# Refining a nanobody against a Gallaecimonas AIG2-like protein

Our target was the gamma-glutamylcyclotransferase AIG2-like domain-containing protein from Gallaecimonas.

Target sequence: MSAAPFAELPLFVYGTLRRGAGTPLARRLASQGHYLGQGLCRGLLYRVDHYPGWVPGDGWVTGDLYLVPPTLRAALDAYEECGPGFAEPWEYRPQGVLAWLRGRPLAACLYRYQRPVEATMLIASGDFFQP

Starting nanobody, numbered sequentially along the chain: QVQLVESGGGLVQAGGSLRLSCAASGFTDRIRYYRWYRQAPGKEREWVAAIYRRMGSTYYADSVKGRFTISRDNAKNTVYLQMNSLKPEDTAVYYCNVKVTLPDNSPERYWGQGTQVTVSA

Folding the sequences together gives this model.
Amino acid sequence: MSAAPFAELPLFVYGTLRRGAGTPLARRLASQGHYLGQGLCRGLLYRVDHYPGWVPGDGWVTGDLYLVPPTLRAALDAYEECGPGFAEPWEYRPQGVLAWLRGRPLAACLYRYQRPVEATMLIASGDFFQP
Amino acid sequence: QVQLVESGGGLVQAGGSLRLSCAASGFTDRIRYYRWYRQAPGKEREWVAAIYRRMGSTYYADSVKGRFTISRDNAKNTVYLQMNSLKPEDTAVYYCNVKVTLPDNSPERYWGQGTQVTVSA
Repeated sequence: MSAAPFAELPLFVYGTLRRGAGTPLARRLASQGHYLGQGLCRGLLYRVDHYPGWVPGDGWVTGDLYLVPPTLRAALDAYEECGPGFAEPWEYRPQGVLAWLRGRPLAACLYRYQRPVEATMLIASGDFFQP
Repeated sequence: QVQLVESGGGLVQAGGSLRLSCAASGFTDRIRYYRWYRQAPGKEREWVAAIYRRMGSTYYADSVKGRFTISRDNAKNTVYLQMNSLKPEDTAVYYCNVKVTLPDNSPERYWGQGTQVTVSA
């Protein structure tokens, strides 16, 4: 029996899946997931036209943390077109990170952006809602 | 609604060249990528090439590297597939595919109806 990478970890979302983003997927995540709270993770946040991408780096990114049932996690992976059955190169890839929730560290998963970025795309605040 | 129209297919002898086009309309400023896929009779659809909109990075399946080139014309919202040194095994229906972020921020994928490429020995 196999599982998607990092499927059992809380999901850290930093963009269109954030609580209050108003997207259909964000609402589904809010209704079918278990909201843990707003948190931070290390890294850099970039604006890719109309959506964000997280990459490793020396900064702080604001996001929301959820416990996500396996079926919803599989649906999110499918929307991100990553995992078995999707042609590479993937635009996003699941990755384990350390997040901080109310000052306490926890292991989490996020969707790491996989395409090139440049400095002019940086969201200096690290918060997609505060560009 | 995004609409995709492929063109440029046809019959060509082995060693020849063709240039496919995929013209996109609707929400074209929200396209994340263009991809080409192909499907030969009795086979699964396979990925061929991709170009990402923001930085223009390109990627190719091993079977076509060095022979095919994907490019785009942003002003025309059109992506091209230049196919050189064609082989009979390149015979397939070629499909354009895009992923967009709709105004409600939903991700959606769209497919064209395909254009036939036939490479004769």

Every structure and outcome here was computed, so experiments might tell a different story.

## Round 1: p.Tyr52Leu/p.Arg53His

Here was the takeaway for p.Tyr52Leu/p.Arg53His: predicted binding deteriorated sharply from the starting design, our incumbent. In the binder's CDR2, Tyr52 had hydrogen-bonded to the backbone of target Pro89 and rested against Glu91 and Arg115, while binder Arg53 only grazed target Asp49. The variant could not be placed reliably. Losing the well-connected tyrosine seemed the likelier cause, though neither mutation was tested alone.

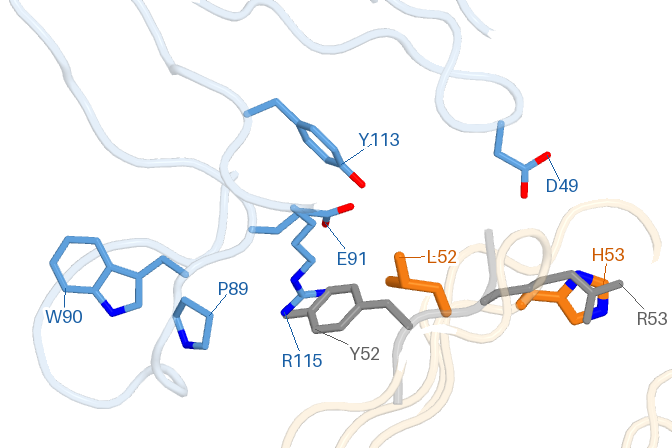
The p.Tyr52Leu/p.Arg53His site, with old side chains in gray, new ones in orange, and target residues including Asp49, Pro89, Glu91 and Arg115 in blue. Only one of the repeated predictions is pictured each time, with dashes for its possible hydrogen bonds; the text follows the consensus of the predictions, so the two can differ.

## Round 2: p.Asp29Arg/p.Arg109Lys

Compared with the incumbent, p.Asp29Arg/p.Arg109Lys produced far looser predicted binding. Binder Asp29 had made a backbone hydrogen bond to target His50, and Arg109 in CDR3 had formed a salt bridge with target Glu81. Lysine kept the charge but had less reach, which may have mattered; without a trustworthy pose, that remained a guess.

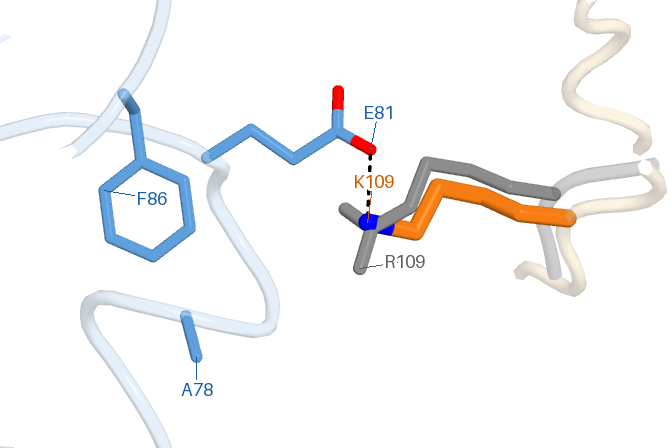
Binder p.Arg109Lys beside target Ala78, Glu81 and Phe86.

## Round 3: p.Arg30Asp/p.Arg54Lys

It seemed from the prediction that the p.Arg30Asp/p.Arg54Lys variant bound much less strongly than the incumbent. Arg30 in CDR1 had leaned on target His50. Arg54 in CDR2 had lain against target Val48 and Met121 while pairing with both Asp49 and Glu118. No dependable complex emerged, but lysine may have spanned those two acids poorly, and a new aspartate may have been unwelcome nearby.

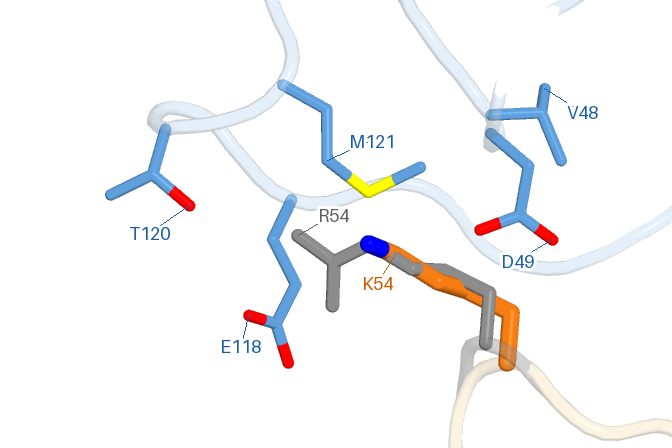
Binder p.Arg54Lys among target Val48, Asp49, Glu118 and Met121.

## Round 4: p.Tyr33Thr/p.Lys99Arg

Following p.Tyr33Thr/p.Lys99Arg, computed affinity fell far below the incumbent's. Both binder residues had converged on target Glu81, Tyr33 from CDR1 with a hydrogen bond and Lys99 from CDR3 with a salt bridge. Lys99 had also reached the backbone of target Tyr79. Shortening one side chain while enlarging the other perhaps upset this arrangement, although the new pose was too uncertain to tell.

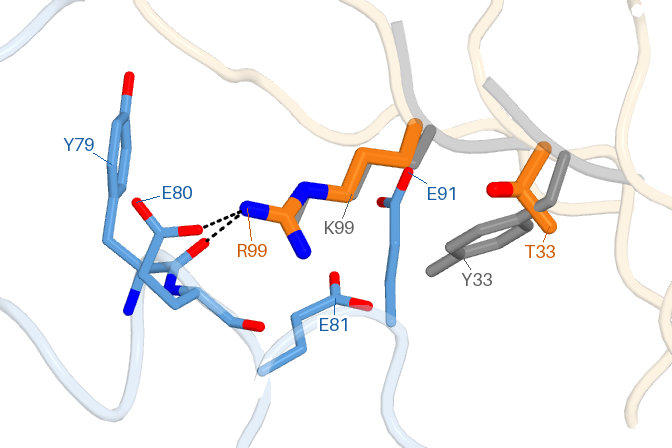
Binder p.Tyr33Thr/p.Lys99Arg near target Tyr79, Glu81 and Glu91.

## Round 5: p.Arg35Trp/p.Tyr52Val

The takeaway for p.Arg35Trp/p.Tyr52Val was that modelled binding deteriorated badly. Arg35 in CDR1 and Tyr52 in CDR2 had each hydrogen-bonded to the backbone of target Pro89. The variant found no convincing placement. Plausibly, bulky tryptophan and short, nonpolar valine could not reproduce that hold on the target's loop.

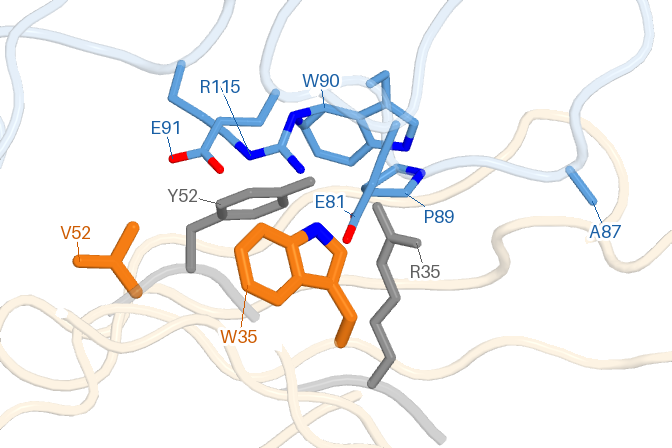
Binder p.Arg35Trp/p.Tyr52Val around target Pro89, Glu91 and Arg115.

## Round 6: p.Asp104Tyr/p.Asn105Thr

Set against the incumbent, p.Asp104Tyr/p.Asn105Thr gave much looser computed binding. In CDR3, Asp104 had merely brushed target Thr23 and Pro24, and binder Asn105 had sat against that same threonine. Such modest contacts did not explain so large a loss, and the variant offered no reliable structure to inspect. The starting design stayed in place.

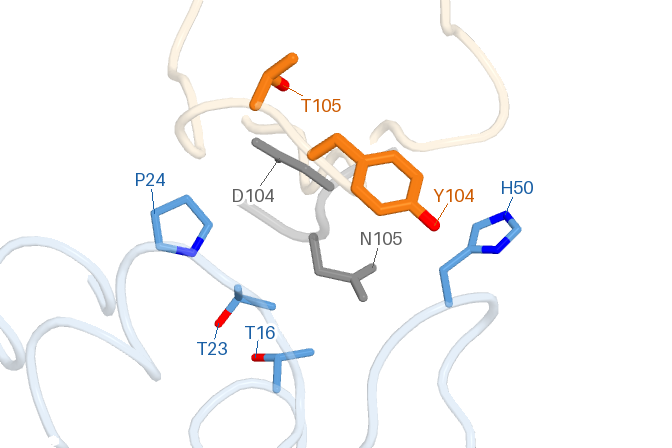
Binder p.Asp104Tyr/p.Asn105Thr, laid onto the earlier design's pose, near target Thr23 and Pro24.

## Round 7: p.Tyr33Asp/p.Ser57Asp

The p.Tyr33Asp/p.Ser57Asp variant appeared, in the model, to bind far more strongly than the incumbent. In CDR1, Asp33 gave up the tyrosine's contacts with target Glu81 and sat near the like-charged Glu91. In CDR2, Asp57 touched target Pro116, as serine had. Binder Tyr52 gained packing against target Pro89, while binder Lys99 lost its bond to the backbone of target Tyr79.

Those contacts did not account for the gain. Asp57 might have benefited from the positive charge of nearby target Arg115, but neither mutation could be credited separately. Both were carried forward in the new incumbent.

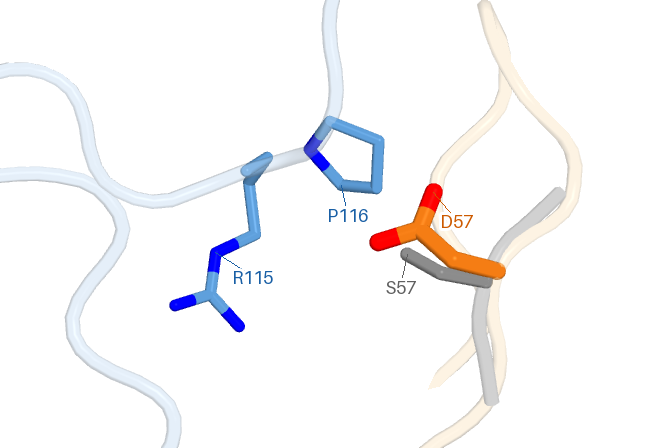
Binder p.Ser57Asp next to target Arg115 and Pro116.

## Round 8: p.Arg30Ala/p.Arg35Ser

With that new incumbent as reference, predicted affinity dropped steeply after p.Arg30Ala/p.Arg35Ser. The two CDR1 arginines had hydrogen-bonded to target His50 and the Pro89 backbone, respectively, and neither small replacement kept a lasting contact. Binder Asp29 also let go of His50, and binder Trp47 and Tyr52 stopped packing against Pro89. A new hydrogen bond from Tyr52 to target Arg115 apparently could not make up for loosening both patches.

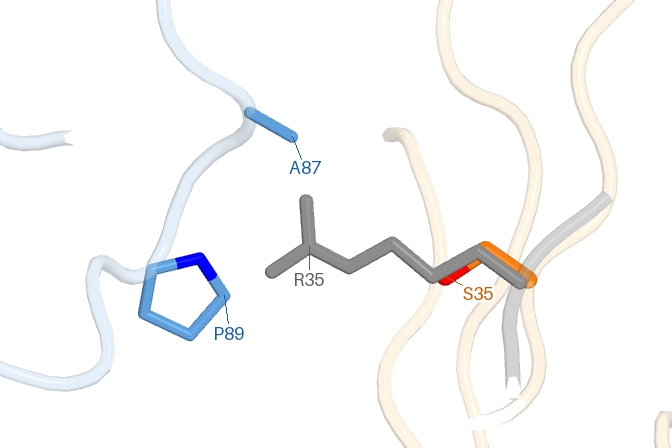
Binder p.Arg35Ser opposite target Ala87 and Pro89.

## Round 9: p.Arg32Gln/p.Tyr52Arg

For p.Arg32Gln/p.Tyr52Arg, the message was that predicted binding worsened greatly. Arg32 in CDR1 had lain against target Tyr51, hydrogen-bonded to it and formed a salt bridge with Glu91. Neutral glutamine could not supply that charge, while arginine at binder position 52 replaced a ring beside target Arg115 with a like charge. Either could have hurt, but no credible pose settled the matter.

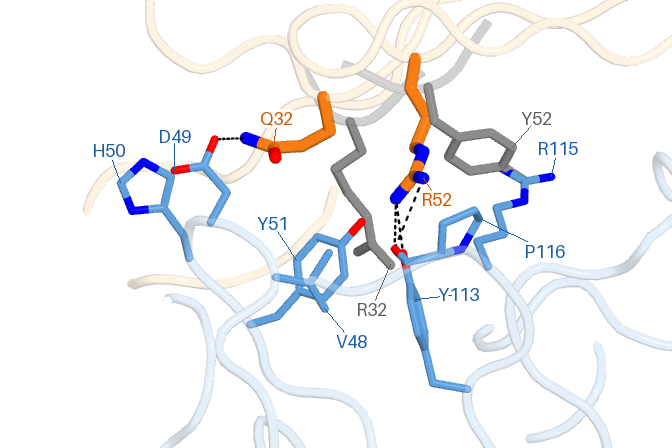
Binder p.Arg32Gln/p.Tyr52Arg with target Asp49, His50, Tyr51 and Arg115.

## Round 10: p.Arg54Val/p.Pro107Phe

Relative to the incumbent, p.Arg54Val/p.Pro107Phe produced looser modelled binding. Binder Val54 still touched target Val48 and Met121, but the salt bridges to Asp49 and Glu118 were gone. In CDR3, Phe107 kept proline's contact with target Tyr79 and added Glu81. Binder Lys99 gained a salt bridge to target Glu91, yet CDR1 lost hydrogen bonds to target His50 and Pro89. Nonpolar contact seemed a poor exchange for the polar interactions lost.

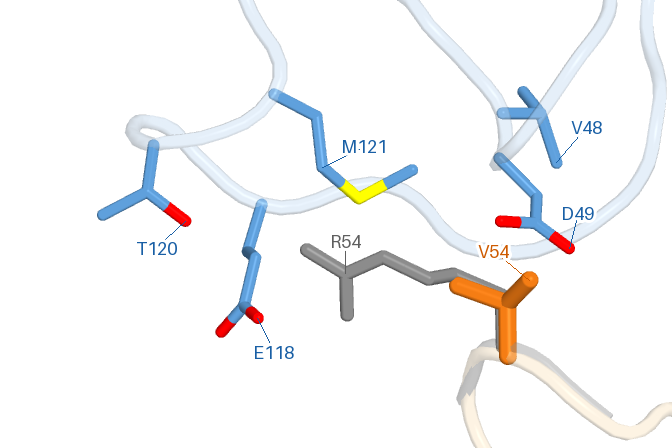
Binder p.Arg54Val facing target Val48, Asp49, Glu118 and Met121.

## Round 11: p.Arg32Ile/p.Asp57Ile

By the prediction, the p.Arg32Ile/p.Asp57Ile variant seemed to bind far less strongly than the incumbent. Isoleucine could offer neither binder Arg32's hydrogen bond to target Tyr51 nor its salt bridge to Glu91, and the second mutation removed the binder's acid beside target Pro116. The binding geometry was unresolved. Two heavy losses involving Arg32 suggested that it mattered, although each came with a companion mutation.

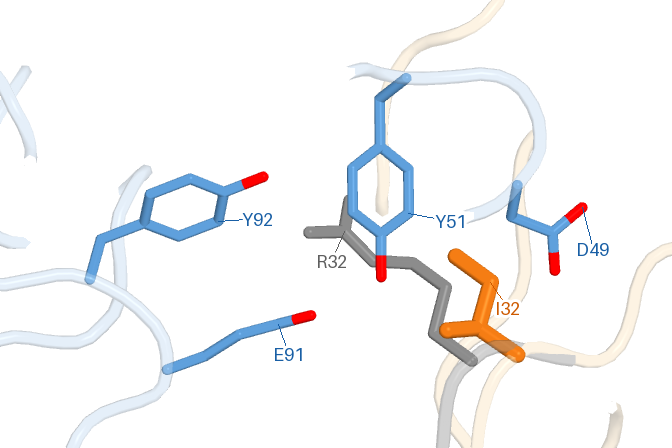
Binder p.Arg32Ile near target Tyr51, Glu91 and Tyr92.

## Round 12: p.Asp29Leu/p.Tyr52Phe

Following p.Asp29Leu/p.Tyr52Phe, computed affinity increased over the incumbent's. Binder Phe52 kept the packing against target Pro89, Glu91 and Arg115. Given the losses with leucine, valine and arginine, the aromatic ring looked like the useful part, and the hydroxyl dispensable.

In CDR1, Leu29 made no persistent contact, and the hydrogen bonds from positions 29 and 30 to target His50 disappeared. Instead, Thr101 in CDR3 bonded to that histidine, and binder Asp104 settled against target Pro24. The credit belonged to the pair, and both mutations joined the incumbent.

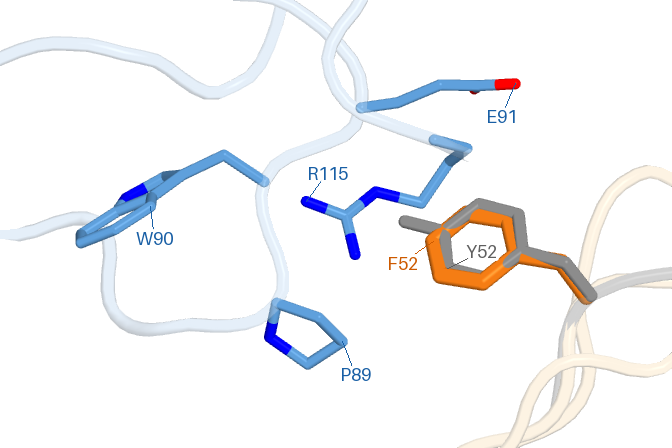
Binder p.Tyr52Phe alongside target Pro89, Glu91 and Arg115.

## Round 13: p.Tyr59Arg/p.Asp104Ser

Here was the upshot for p.Tyr59Arg/p.Asp104Ser: predicted binding deteriorated. Tyr59 in CDR2 had rested on target Pro89 and Arg115, hydrogen-bonding to the latter. Arginine kept the proline contact and gained a salt bridge to target Glu88, but brought positive charge close to Arg115. Binder Ser104 only skimmed target Pro24. Elsewhere, binder Asp57 paired with target Arg115, while binder Asp33 approached target Glu81. Repulsion and lost packing may have outweighed the new salt bridges.

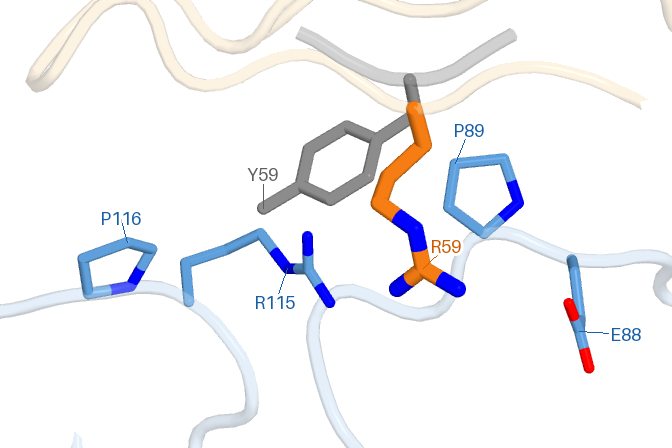
Binder p.Tyr59Arg among target Glu88, Pro89 and Arg115.

## Round 14: p.Arg54Ile/p.Asp104Phe

Compared with the incumbent, p.Arg54Ile/p.Asp104Phe yielded looser predicted binding. Binder Ile54 touched only target Asp49, giving up both salt bridges and the packing against Val48 and Met121. Binder Phe104 hardly reached target Pro24, binder Thr101 left target His50, and binder Asp33 again neared target Glu81. Lysine, valine and isoleucine had now all featured in losses at position 54, suggesting that both arginine's charge and its shape counted.

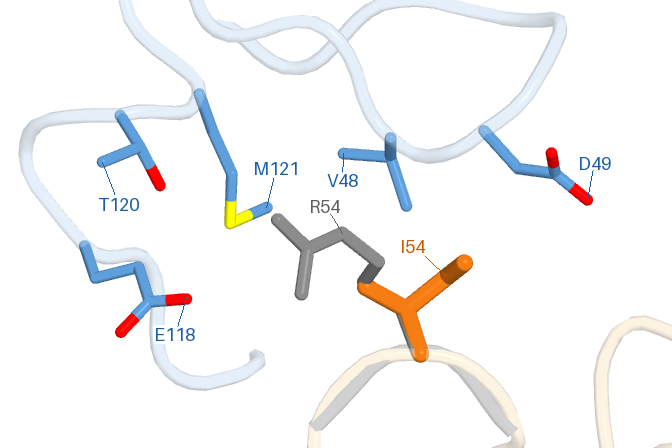
Binder p.Arg54Ile beside target Val48, Asp49, Glu118 and Met121.

## Round 15: p.Lys99Arg/p.Pro107Tyr

It seemed that the p.Lys99Arg/p.Pro107Tyr variant, as modelled, bound less strongly than the incumbent. In CDR3, Arg99 kept the salt bridge to target Glu81, added one to Glu91 and hydrogen-bonded to the Tyr79 backbone. Binder Tyr107 lay against target Tyr79, as proline had, and binder Asn105 gained contacts with target Thr23 and Tyr79. The interface looked richer, so its contacts left the loss unexplained.

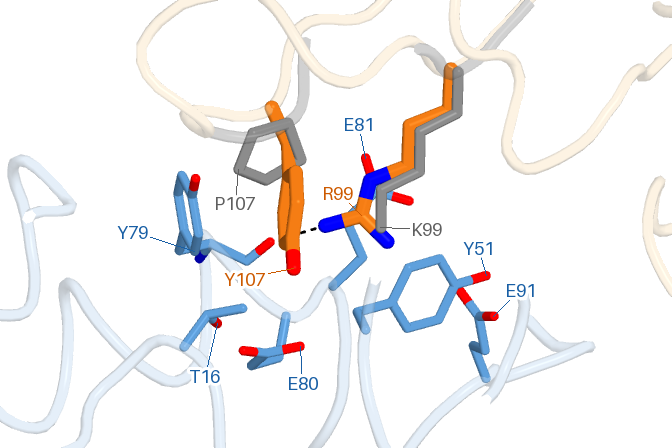
Binder p.Lys99Arg/p.Pro107Tyr with target Tyr79, Glu81 and Glu91.

## What this target wanted

The best design carried p.Asp29Leu/p.Tyr33Asp/p.Tyr52Phe/p.Ser57Asp and was predicted to bind far better than the start, through a confidently modelled interface.

Final sequence: QVQLVESGGGLVQAGGSLRLSCAASGFTLRIRDYRWYRQAPGKEREWVAAIFRRMGDTYYADSVKGRFTISRDNAKNTVYLQMNSLKPEDTAVYYCNVKVTLPDNSPERYWGQGTQVTVSA

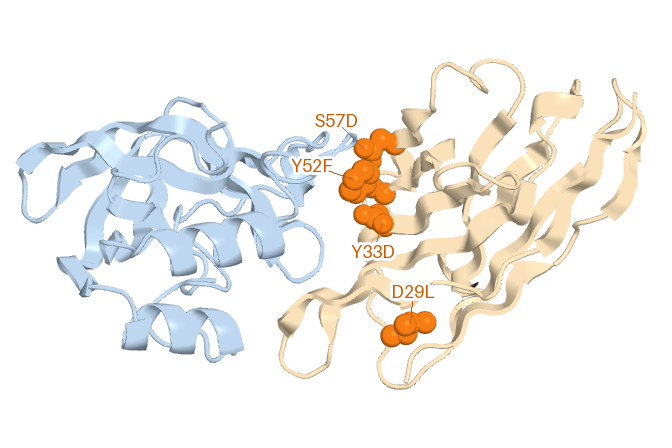
The whole final complex, with the target pale blue, the binder pale orange and side chains that differ from the start as orange spheres.

The predictions favored long, positive binder side chains facing the target's acids: Arg32 at Glu91, Arg54 at Asp49 and Glu118, and Lys99 with Arg109 at Glu81. Around target Pro89 and Arg115, they favored the binder's aromatic Phe52 and Tyr59, with Arg35 bonding to the proline's backbone and framework Trp47 packed alongside. Binder Arg30 and Thr101 held target His50, while binder Asp104 and Pro107 met target Pro24 and Tyr79, respectively. Aspartates at binder positions 33 and 57 were favored as a pair.

They disfavored replacing the anchoring arginines, swapping lysine and arginine at the salt bridges, removing the ring at position 52, putting positive charge beside target Arg115, and adding aromatic bulk at 104 or 107. Because mutations always came in twos, each preference remained an inference, and extra contacts alone did not guarantee better predicted binding.